# Substitutions in a minibinder against a Cro-like protein

Target, a Cro-like protein: MLREHIKSSGESQTVWADRLGIARSYLSDLLNGNKVPSLDLAVRIQRATKGAVPADSWIALPEQPAPASEAPEEDAA

Starting design, a 79-residue minibinder: SNPAEEAFDRLRRVLKENPGLKWEDMPALIRRWLLIAVRLYLIDIKNAGRPSENTSEFVIVAVDTAIQYIRAYRAAQAQ

Predicted complex (target, then binder):
Amino acid sequence: MLREHIKSSGESQTVWADRLGIARSYLSDLLNGNKVPSLDLAVRIQRATKGAVPADSWIALPEQPAPASEAPEEDAA
Amino acid sequence: SNPAEEAFDRLRRVLKENPGLKWEDMPALIRRWLLIAVRLYLIDIKNAGRPSENTSEFVIVAVDTAIQYIRAYRAAQAQ
């Protein structure tokens, strides 16, 4: 998704890395699937692409079915 | 109610609907995003009594990403 957006934009990966505030090599790793973005970065990408690359696009579905057990409540505020 | 609390309520409801789902069953990315979102939320509550607009966006993104994964996980198991 992001690779295709960058290509269609006509701008280089170097320009996009600067816009996102990351190293060019880090951007290359994201595009190749070698790394996953932080929450902050995923939100910045979503904003910079005007929603064309949603933050949830970094989650492959179904990525990893896992053994069943009780789910903890992580958001009890 | 504020948007961050509404998001947490959505996640709580989805987790209740999927009692077999463990925290360890969640992808590492989703776990990391949720923990960061909760930390930012708690910091804002401590400092200002309410989440900032930026924190609310982080919470909504982390929560809705988790919900999307849980629903896809459930659908894959339902066949």
């Amino acid at each position: 998704m992001l690779r295709e957006h960058i290509k269609s934009s006509g701008e280089s990966q170097t320009v996009w890395a600067d816009r996102l505030g990351i190293a060019r090599s880090y951007l290359s790793d994201l595009l190749n699937g070698n790394k996953v973005p932080s929450l902050d970065l995923a939100v910045r990408i979503q904003r910079a692409t005007k929603g064309a690359v949603p933050a949830d696009s970094w989650i492959a579905l179904p990525e990893q079915p896992a053994p069943a057990s009780e789910a903890p409540e992580e958001d009890a505020a | 109610s504020n948007p961050a609390e509404e998001a947490f309520d959505r996640l709580r409801r989805v987790l209740k609907e999927n009692p077999g789902l463990k925290w360890e069953d969640m992808p590492a990315l989703i776990r990391r995003w949720l923990l960061i979102a909760v930390r930012l939320y708690l910091i804002d509550i401590k400092n200002a009594g309410r989440p900032s607009e930026n924190t609310s966006e982080f919470v909504i993104v982390a929560v809705d990403t988790a919900i999307q994964y849980i629903r896809a996980y459930r659908a894959a198991q339902a066949q």

The site combined a hydrophobic surface, including target Val36, Leu39, Val43, Trp58 and Ile59, with the charged side chains of target Asp40, Arg47 and Asp56. From Leu61 onward, the target continued into an acidic, proline-rich tail. The binder faced this site mainly with its second and third helices. All structures and binding outcomes described here were predicted by computation, not measured.

## Trial 1: Y73E

Y73E, in binder helix 3, ranked far lower than the starting design and was dropped. Tyr73 had rested against target Pro65, whereas the variant could not be placed on the target with confidence. A carboxylate may have been a poor partner for the acidic, proline-rich tail, although no reliable contacts were available to support this.

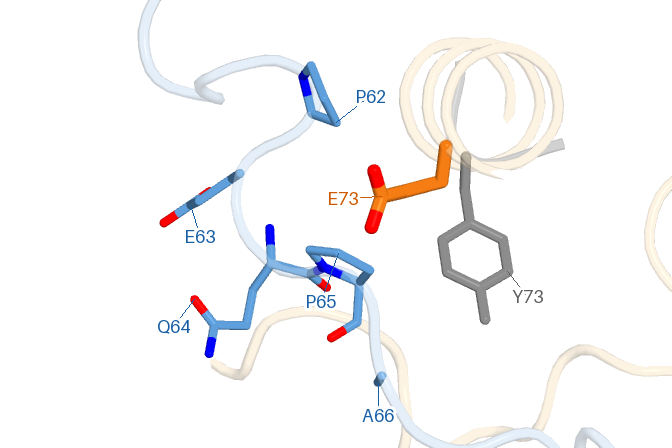
Y73E laid onto the earlier pose, with the old side chain in gray, the new one in orange and target Pro62 to Ala66 in blue. Dashes in these pictures mark polar contacts in a single prediction; some don't hold up in repeat predictions, and the text doesn't count them.

## Trial 2: I36R

I36R, in binder helix 2, ranked far higher than the starting design and became the running best. Ile36 had only grazed target Leu39. Arg36 lay against that leucine and formed a salt bridge with target Asp40, while the pose shifted and binder Leu29 lost contact with target Ile59. Arginine probably suited this spot because its long aliphatic stem could cover the leucine while its charged tip reached the neighbouring acid.

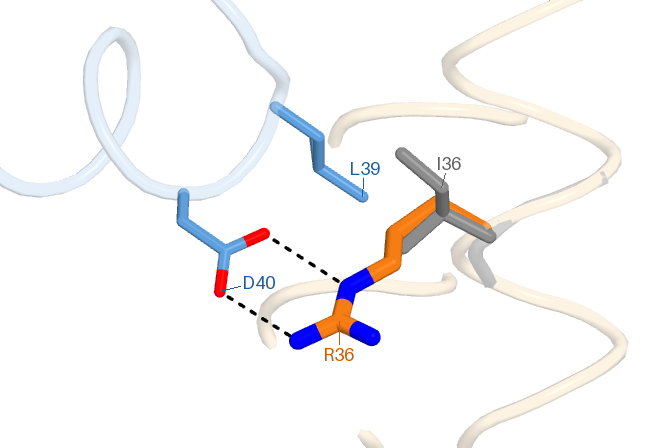
I36R beside target Leu39 and Asp40, with the old binder laid onto the new pose.

## Trial 3: Y69P

With Y69P in helix 3, the design ranked far lower than the running best, so tyrosine stayed. Tyr69 had leaned on target Pro62, but proline made no stable contact with the target. In the shifted pose, binder Ala72 also left target Pro62, although binder Gln68 gained a hydrogen bond to target Asp56. Proline lacks a backbone amide hydrogen and probably disturbed the helix, in addition to removing an aromatic surface.

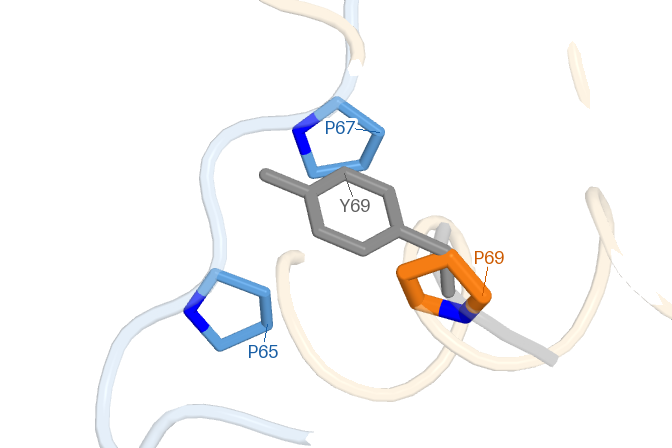
Y69P with target Pro65 and Pro67, the old binder overlaid on the new pose.

## Trial 4: W33A and N54W

Together, W33A in helix 2 and N54W in helix 3 ranked far lower, and neither was kept. Binder Trp33 had hydrogen-bonded to the backbone of target Pro37 while nestling among target Ser38, Leu39, Ala42 and Ala55. Binder Asn54 had hydrogen-bonded to target Arg47. No dependable binding pose emerged for the variant. Loss of the well-embedded indole was a plausible cause, but its effect could not be separated from that of the added bulk at position 54.

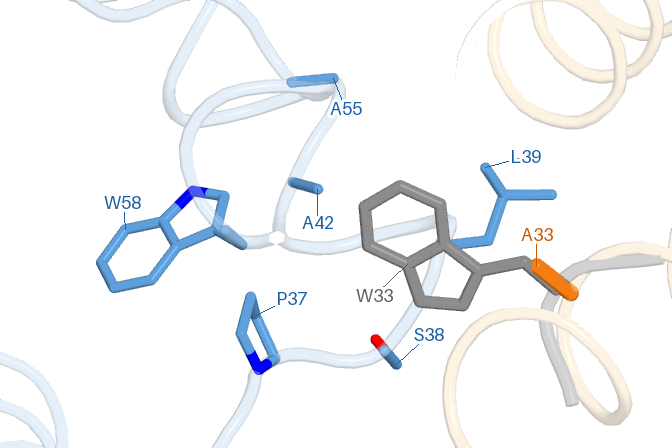
W33A laid onto the earlier pose, among target Pro37, Ser38, Leu39, Ala42, Ala55 and Trp58.

## Trial 5: Y73I

Y73I ranked about level with the running best and was not adopted. Binder Tyr73 had by now been lying against target Pro62, and Ile73 met target Ala66 instead as the pose moved. One nonpolar contact between helix 3 and the tail apparently served about as well as another.

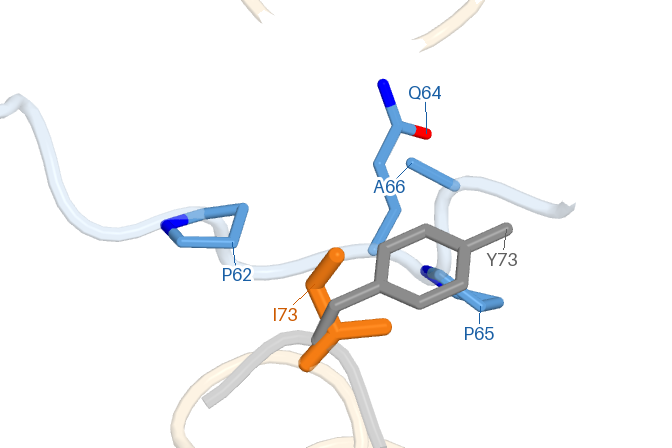
Y73I near target Pro62, Gln64, Pro65 and Ala66, with the old binder laid onto the new pose.

## Trial 6: Y73W

Y73W ranked higher and was carried forward. Trp73 only brushed target Pro62, where tyrosine had made fuller contact, but binder Tyr69, one helical turn away, gained packing against target Leu61. The benefit may therefore have been indirect, since the contacts of the tryptophan itself did not explain it.

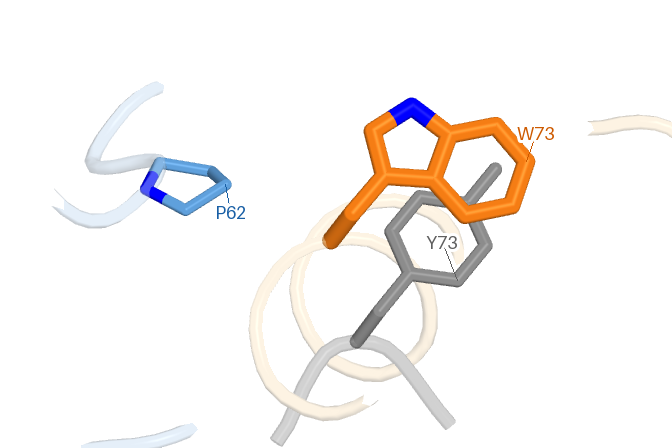
Y73W next to target Pro62.

## Trial 7: R36H

The R36H variant ranked far lower, and arginine was retained in helix 2. His36 still lay against target Leu39, but the salt bridge to target Asp40 was gone. Histidine is shorter than arginine and mostly uncharged at neutral pH. Taken with the original isoleucine, this suggested that the position needed a positive charge able to reach the aspartate.

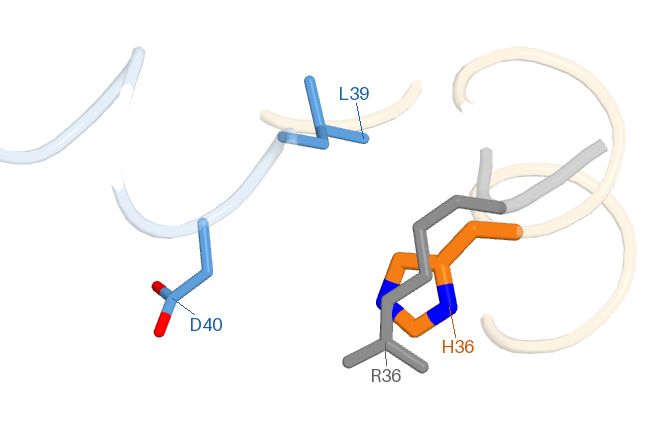
R36H beside target Leu39 and Asp40.

## Trial 8: F58L and Q68K

Combining F58L and Q68K, both in helix 3, gave a design that ranked higher and became the running best. Leu58 covered target Leu39, Asp40 and Val43, as phenylalanine had. Lys68 kept the glutamine's contacts with target Asp56 and Leu61, adding a salt bridge to that aspartate and a hydrogen bond to its backbone. Elsewhere, binder Tyr69 exchanged target Leu61 for Ile59, and binder Asn54 lost its hydrogen bond to target Arg47. The new charge pair offered a plausible explanation, but this trial did not separate the two substitutions.

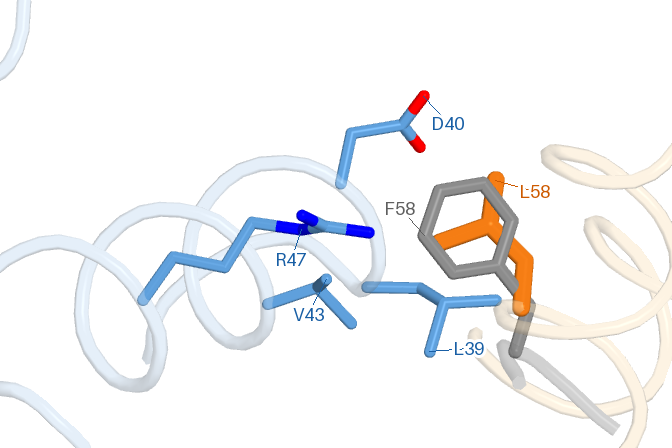
F58L with target Leu39, Asp40, Val43 and Arg47.

## Trial 9: W33Y

W33Y left the ranking essentially unchanged, and tryptophan stayed in helix 2. Tyr33 preserved the hydrogen bond to the backbone of target Pro37 and the packing with target Ser38 and Leu39, but not that with Ala42 and Ala55. Binder Val61 picked up target Ala55, and binder Leu29 and Lys68 reached target Ile59. An aromatic hydrogen-bond donor seemed sufficient here, perhaps because other residues made up for the smaller ring.

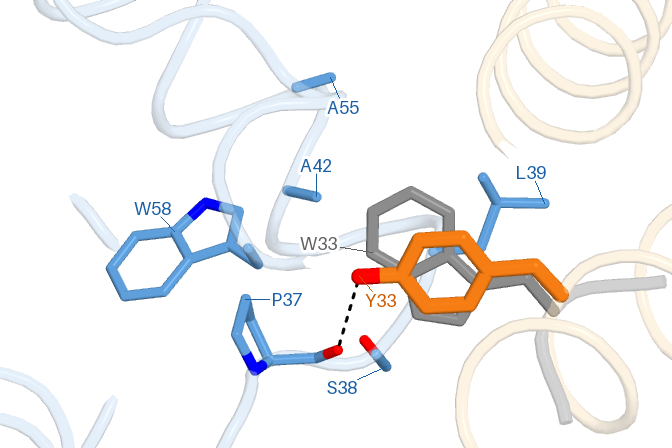
W33Y among target Pro37, Ser38, Leu39, Ala42, Ala55 and Trp58.

## Trial 10: Y69V

Y69V ranked lower and was set aside. Binder Tyr69 had spanned target Ile59 and Pro62, whereas valine reached only Ile59. The pose shifted, binder Pro27 came away from target Ile59, and binder Lys68 lost its hydrogen bond to the backbone of target Asp56. The short, branched side chain probably could not brace helix 3 against this loop as tyrosine had.

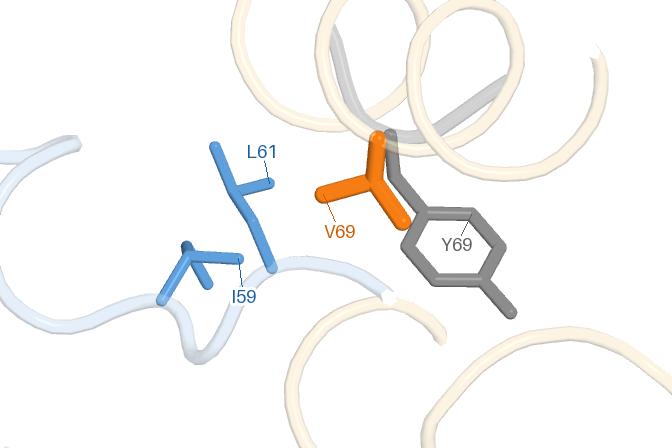
Y69V near target Ile59 and Leu61, the old binder overlaid on the new pose.

## Trial 11: P27A and Y69F

The pairing of P27A, in the loop before helix 2, with Y69F ranked lower and was not kept. Binder Pro27 and Tyr69 had both pressed against target Ile59. Afterwards, Ala27 merely skimmed target Ala60, and Phe69 lay on target Leu61 and Pro62. Binder Leu29 gained contact with target Ile59, but binder Lys68 lost its hydrogen bond to the target backbone. Removal of either the rigid proline ring or the tyrosine hydroxyl could have been responsible.

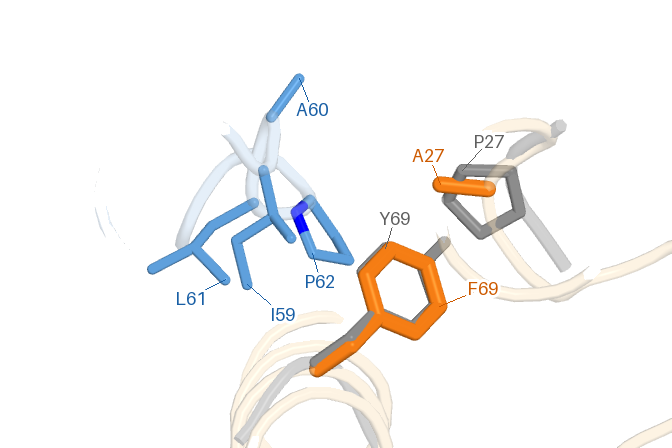
Y69F and P27A with target Ile59, Ala60, Leu61 and Pro62.

## Trial 12: L29W and A37M

L29W and A37M, both in helix 2, together ranked far lower and were discarded. Leu29 had sat against target Val36 and Trp58, while Trp29 met target Val36 and Ile59. Binder residue 37 hardly reached target Leu39 in either form. The pose shifted and, despite some gains elsewhere, binder Pro27 and Ile30 lost target Ile59, and binder Trp33 lost target Ala55. Extra bulk from either substitution may have unseated the helix.

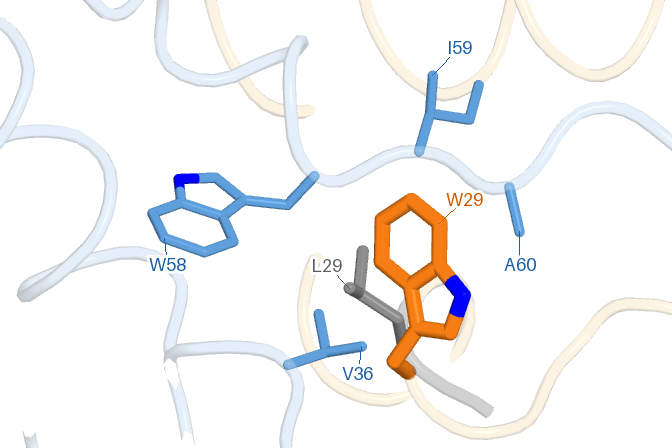
L29W near target Val36, Trp58, Ile59 and Ala60, with the old binder laid onto the new pose.

## Trial 13: P27N and A76E

A variant carrying P27N in the loop and A76E in helix 3 ranked lower, leaving the running best in place. Asn27 gave up the proline's contact with target Ile59 and only grazed target Ala60. Glu76 settled against target Pro62, which alanine had touched lightly. Binder Leu29 and Trp33 gained target Ile59, but binder Tyr69 lost it, and binder Lys68 lost its hydrogen bond to the target backbone. The cost may have come from removing the proline, from adding an acid near the acidic tail, or from both.

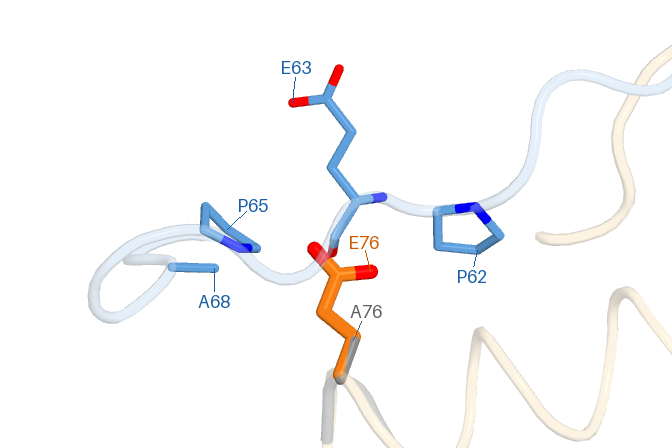
A76E near target Pro62, Glu63, Pro65 and Ala68, the old binder overlaid on the new pose.

## Trial 14: E57I

E57I, in helix 3, ranked about the same as the running best and was not taken forward. Glu57 had packed against target Val43 and formed a salt bridge with target Arg47, whereas isoleucine made only marginal contact with either. This salt bridge apparently contributed little overall, as can happen when water competes effectively for both charges.

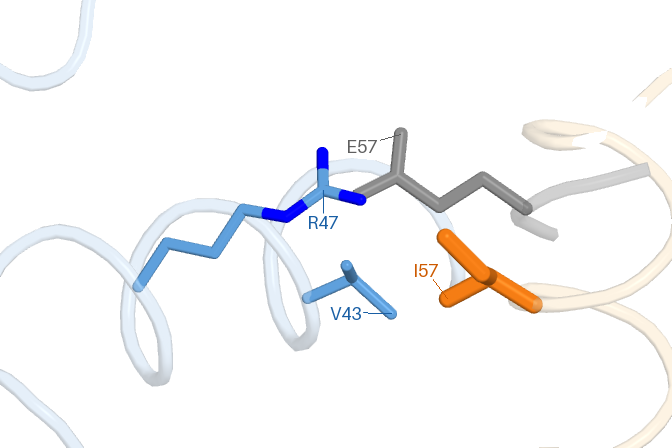
E57I beside target Val43 and Arg47.

## Trial 15: T65F and W73I

With T65F and W73I in helix 3, the design ranked far lower, and both were dropped. Phe65 contacted target Asp56 and Ile59, as threonine had, and Ile73 remained at the fringe of target Pro62. However, the pose shifted, binder Lys68 lost its hydrogen bond to the backbone of target Asp56, and binder Tyr69 left target Ile59. The phenyl ring may have crowded the interface, although giving up the previously favored Trp73 could also have mattered.

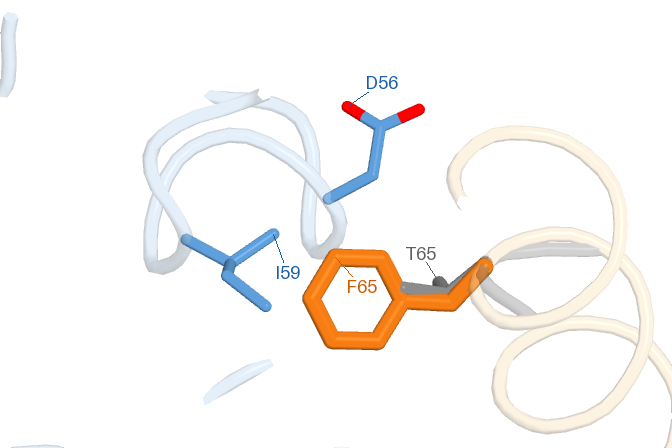
T65F against target Asp56 and Ile59, with the old binder laid onto the new pose.

## Trial 16: T65L

T65L alone ranked lower, so threonine was retained. Leu65 kept the same partners, target Asp56 and Ile59, yet binder Lys68 again lost its hydrogen bond to the target backbone, and binder Tyr69 again left target Ile59. New contacts from binder Leu29 and Asn54 did not make up the difference. The recurrence of these losses with a second large side chain suggested that space at binder position 65 was limited.

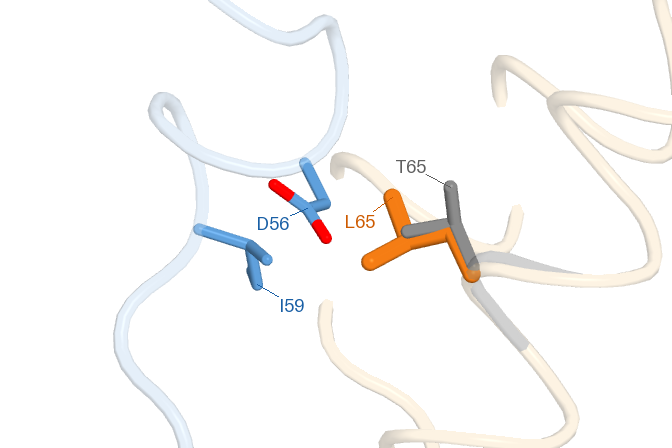
T65L against target Asp56 and Ile59, the old binder overlaid on the new pose.

## Trial 17: K68A

The substitution K68A ranked lower and was not kept. Alanine lost the salt bridge, backbone hydrogen bond and packing with target Asp56, and scarcely reached target Leu61. As the pose moved, binder Pro27 and Tyr69 lost target Ile59, while binder Leu29 gained it. This isolated a contribution from the lysine, which probably fastened this part of helix 3 to the aspartate.

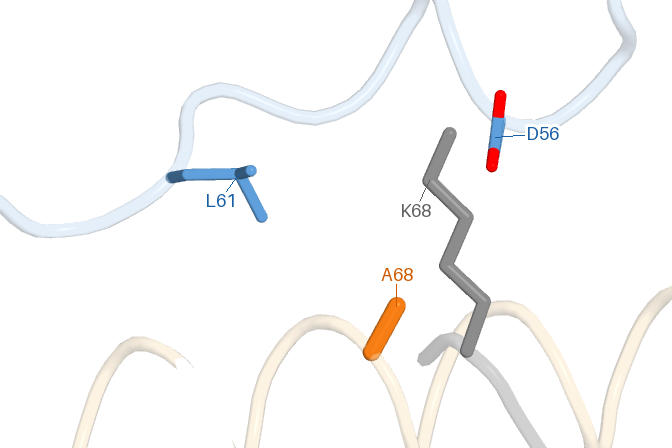
K68A beside target Asp56 and Leu61.

## Trial 18: L58W

L58W ranked lower, and leucine remained in helix 3. The new tryptophan covered the same target residues, Leu39, Asp40 and Val43. In a shifted pose, binder Asn54 regained its hydrogen bond to target Arg47, and binder Lys68 reached target Ile59. These contacts did not explain the decline, although the larger ring may have fitted less comfortably against the target helix.

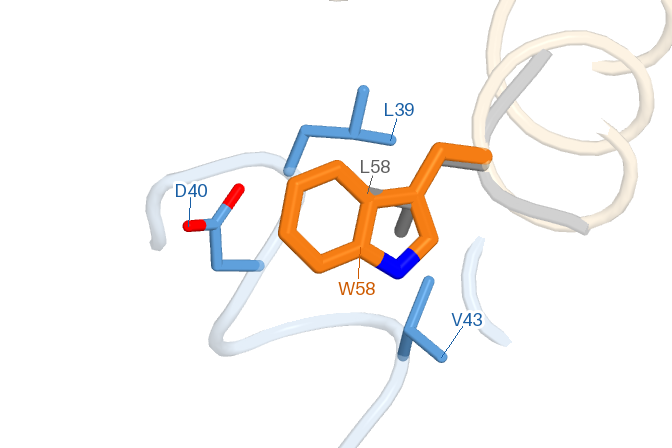
L58W against target Leu39, Asp40 and Val43, with the old binder laid onto the new pose.

## The overall best design

The best design came from trial 8 and carried I36R, F58L, Q68K and Y73W. It ranked far higher than the start, and its interface was predicted with confidence.

Final sequence: SNPAEEAFDRLRRVLKENPGLKWEDMPALIRRWLLRAVRLYLIDIKNAGRPSENTSELVIVAVDTAIKYIRAWRAAQAQ

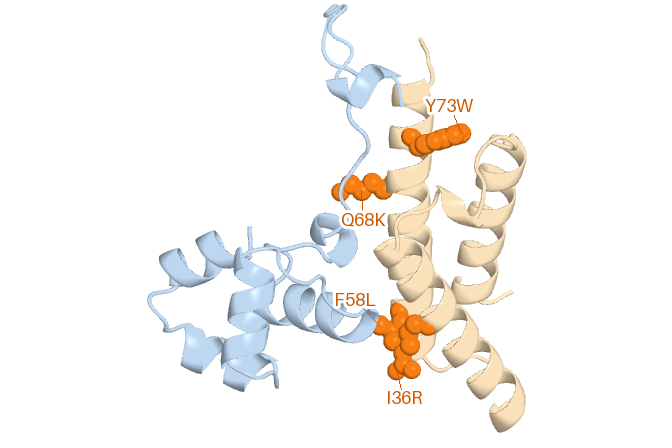
The final complex, with the target in pale blue, the binder in pale orange and the side chains that differ from the start as orange spheres.

## What this target wants from a binder

The predictions favored a closely fitted hydrophobic face supported by long, positively charged side chains. Binder Arg36, paired with target Asp40, gave the clearest gain in predicted binding, and binder Lys68 played a similar role at target Asp56. By contrast, the salt bridge from binder Glu57 to target Arg47 appeared dispensable.

At binder position 33, the predictions accepted tryptophan or tyrosine, aromatics able to hydrogen-bond to the backbone of target Pro37. They favored leucine over tryptophan at binder position 58, the small threonine at 65, tyrosine at 69 and tryptophan at 73. Binder Pro27 and Leu29 also supplied nonpolar contacts, but were changed only in pairs, so their individual importance remained uncertain.

The predictions argued against an acid at binder position 73, proline or valine at 69, and loss of the charge at 36 or 68. They also disfavored extra bulk at 58 or 65, even when the larger side chain kept all the same target partners.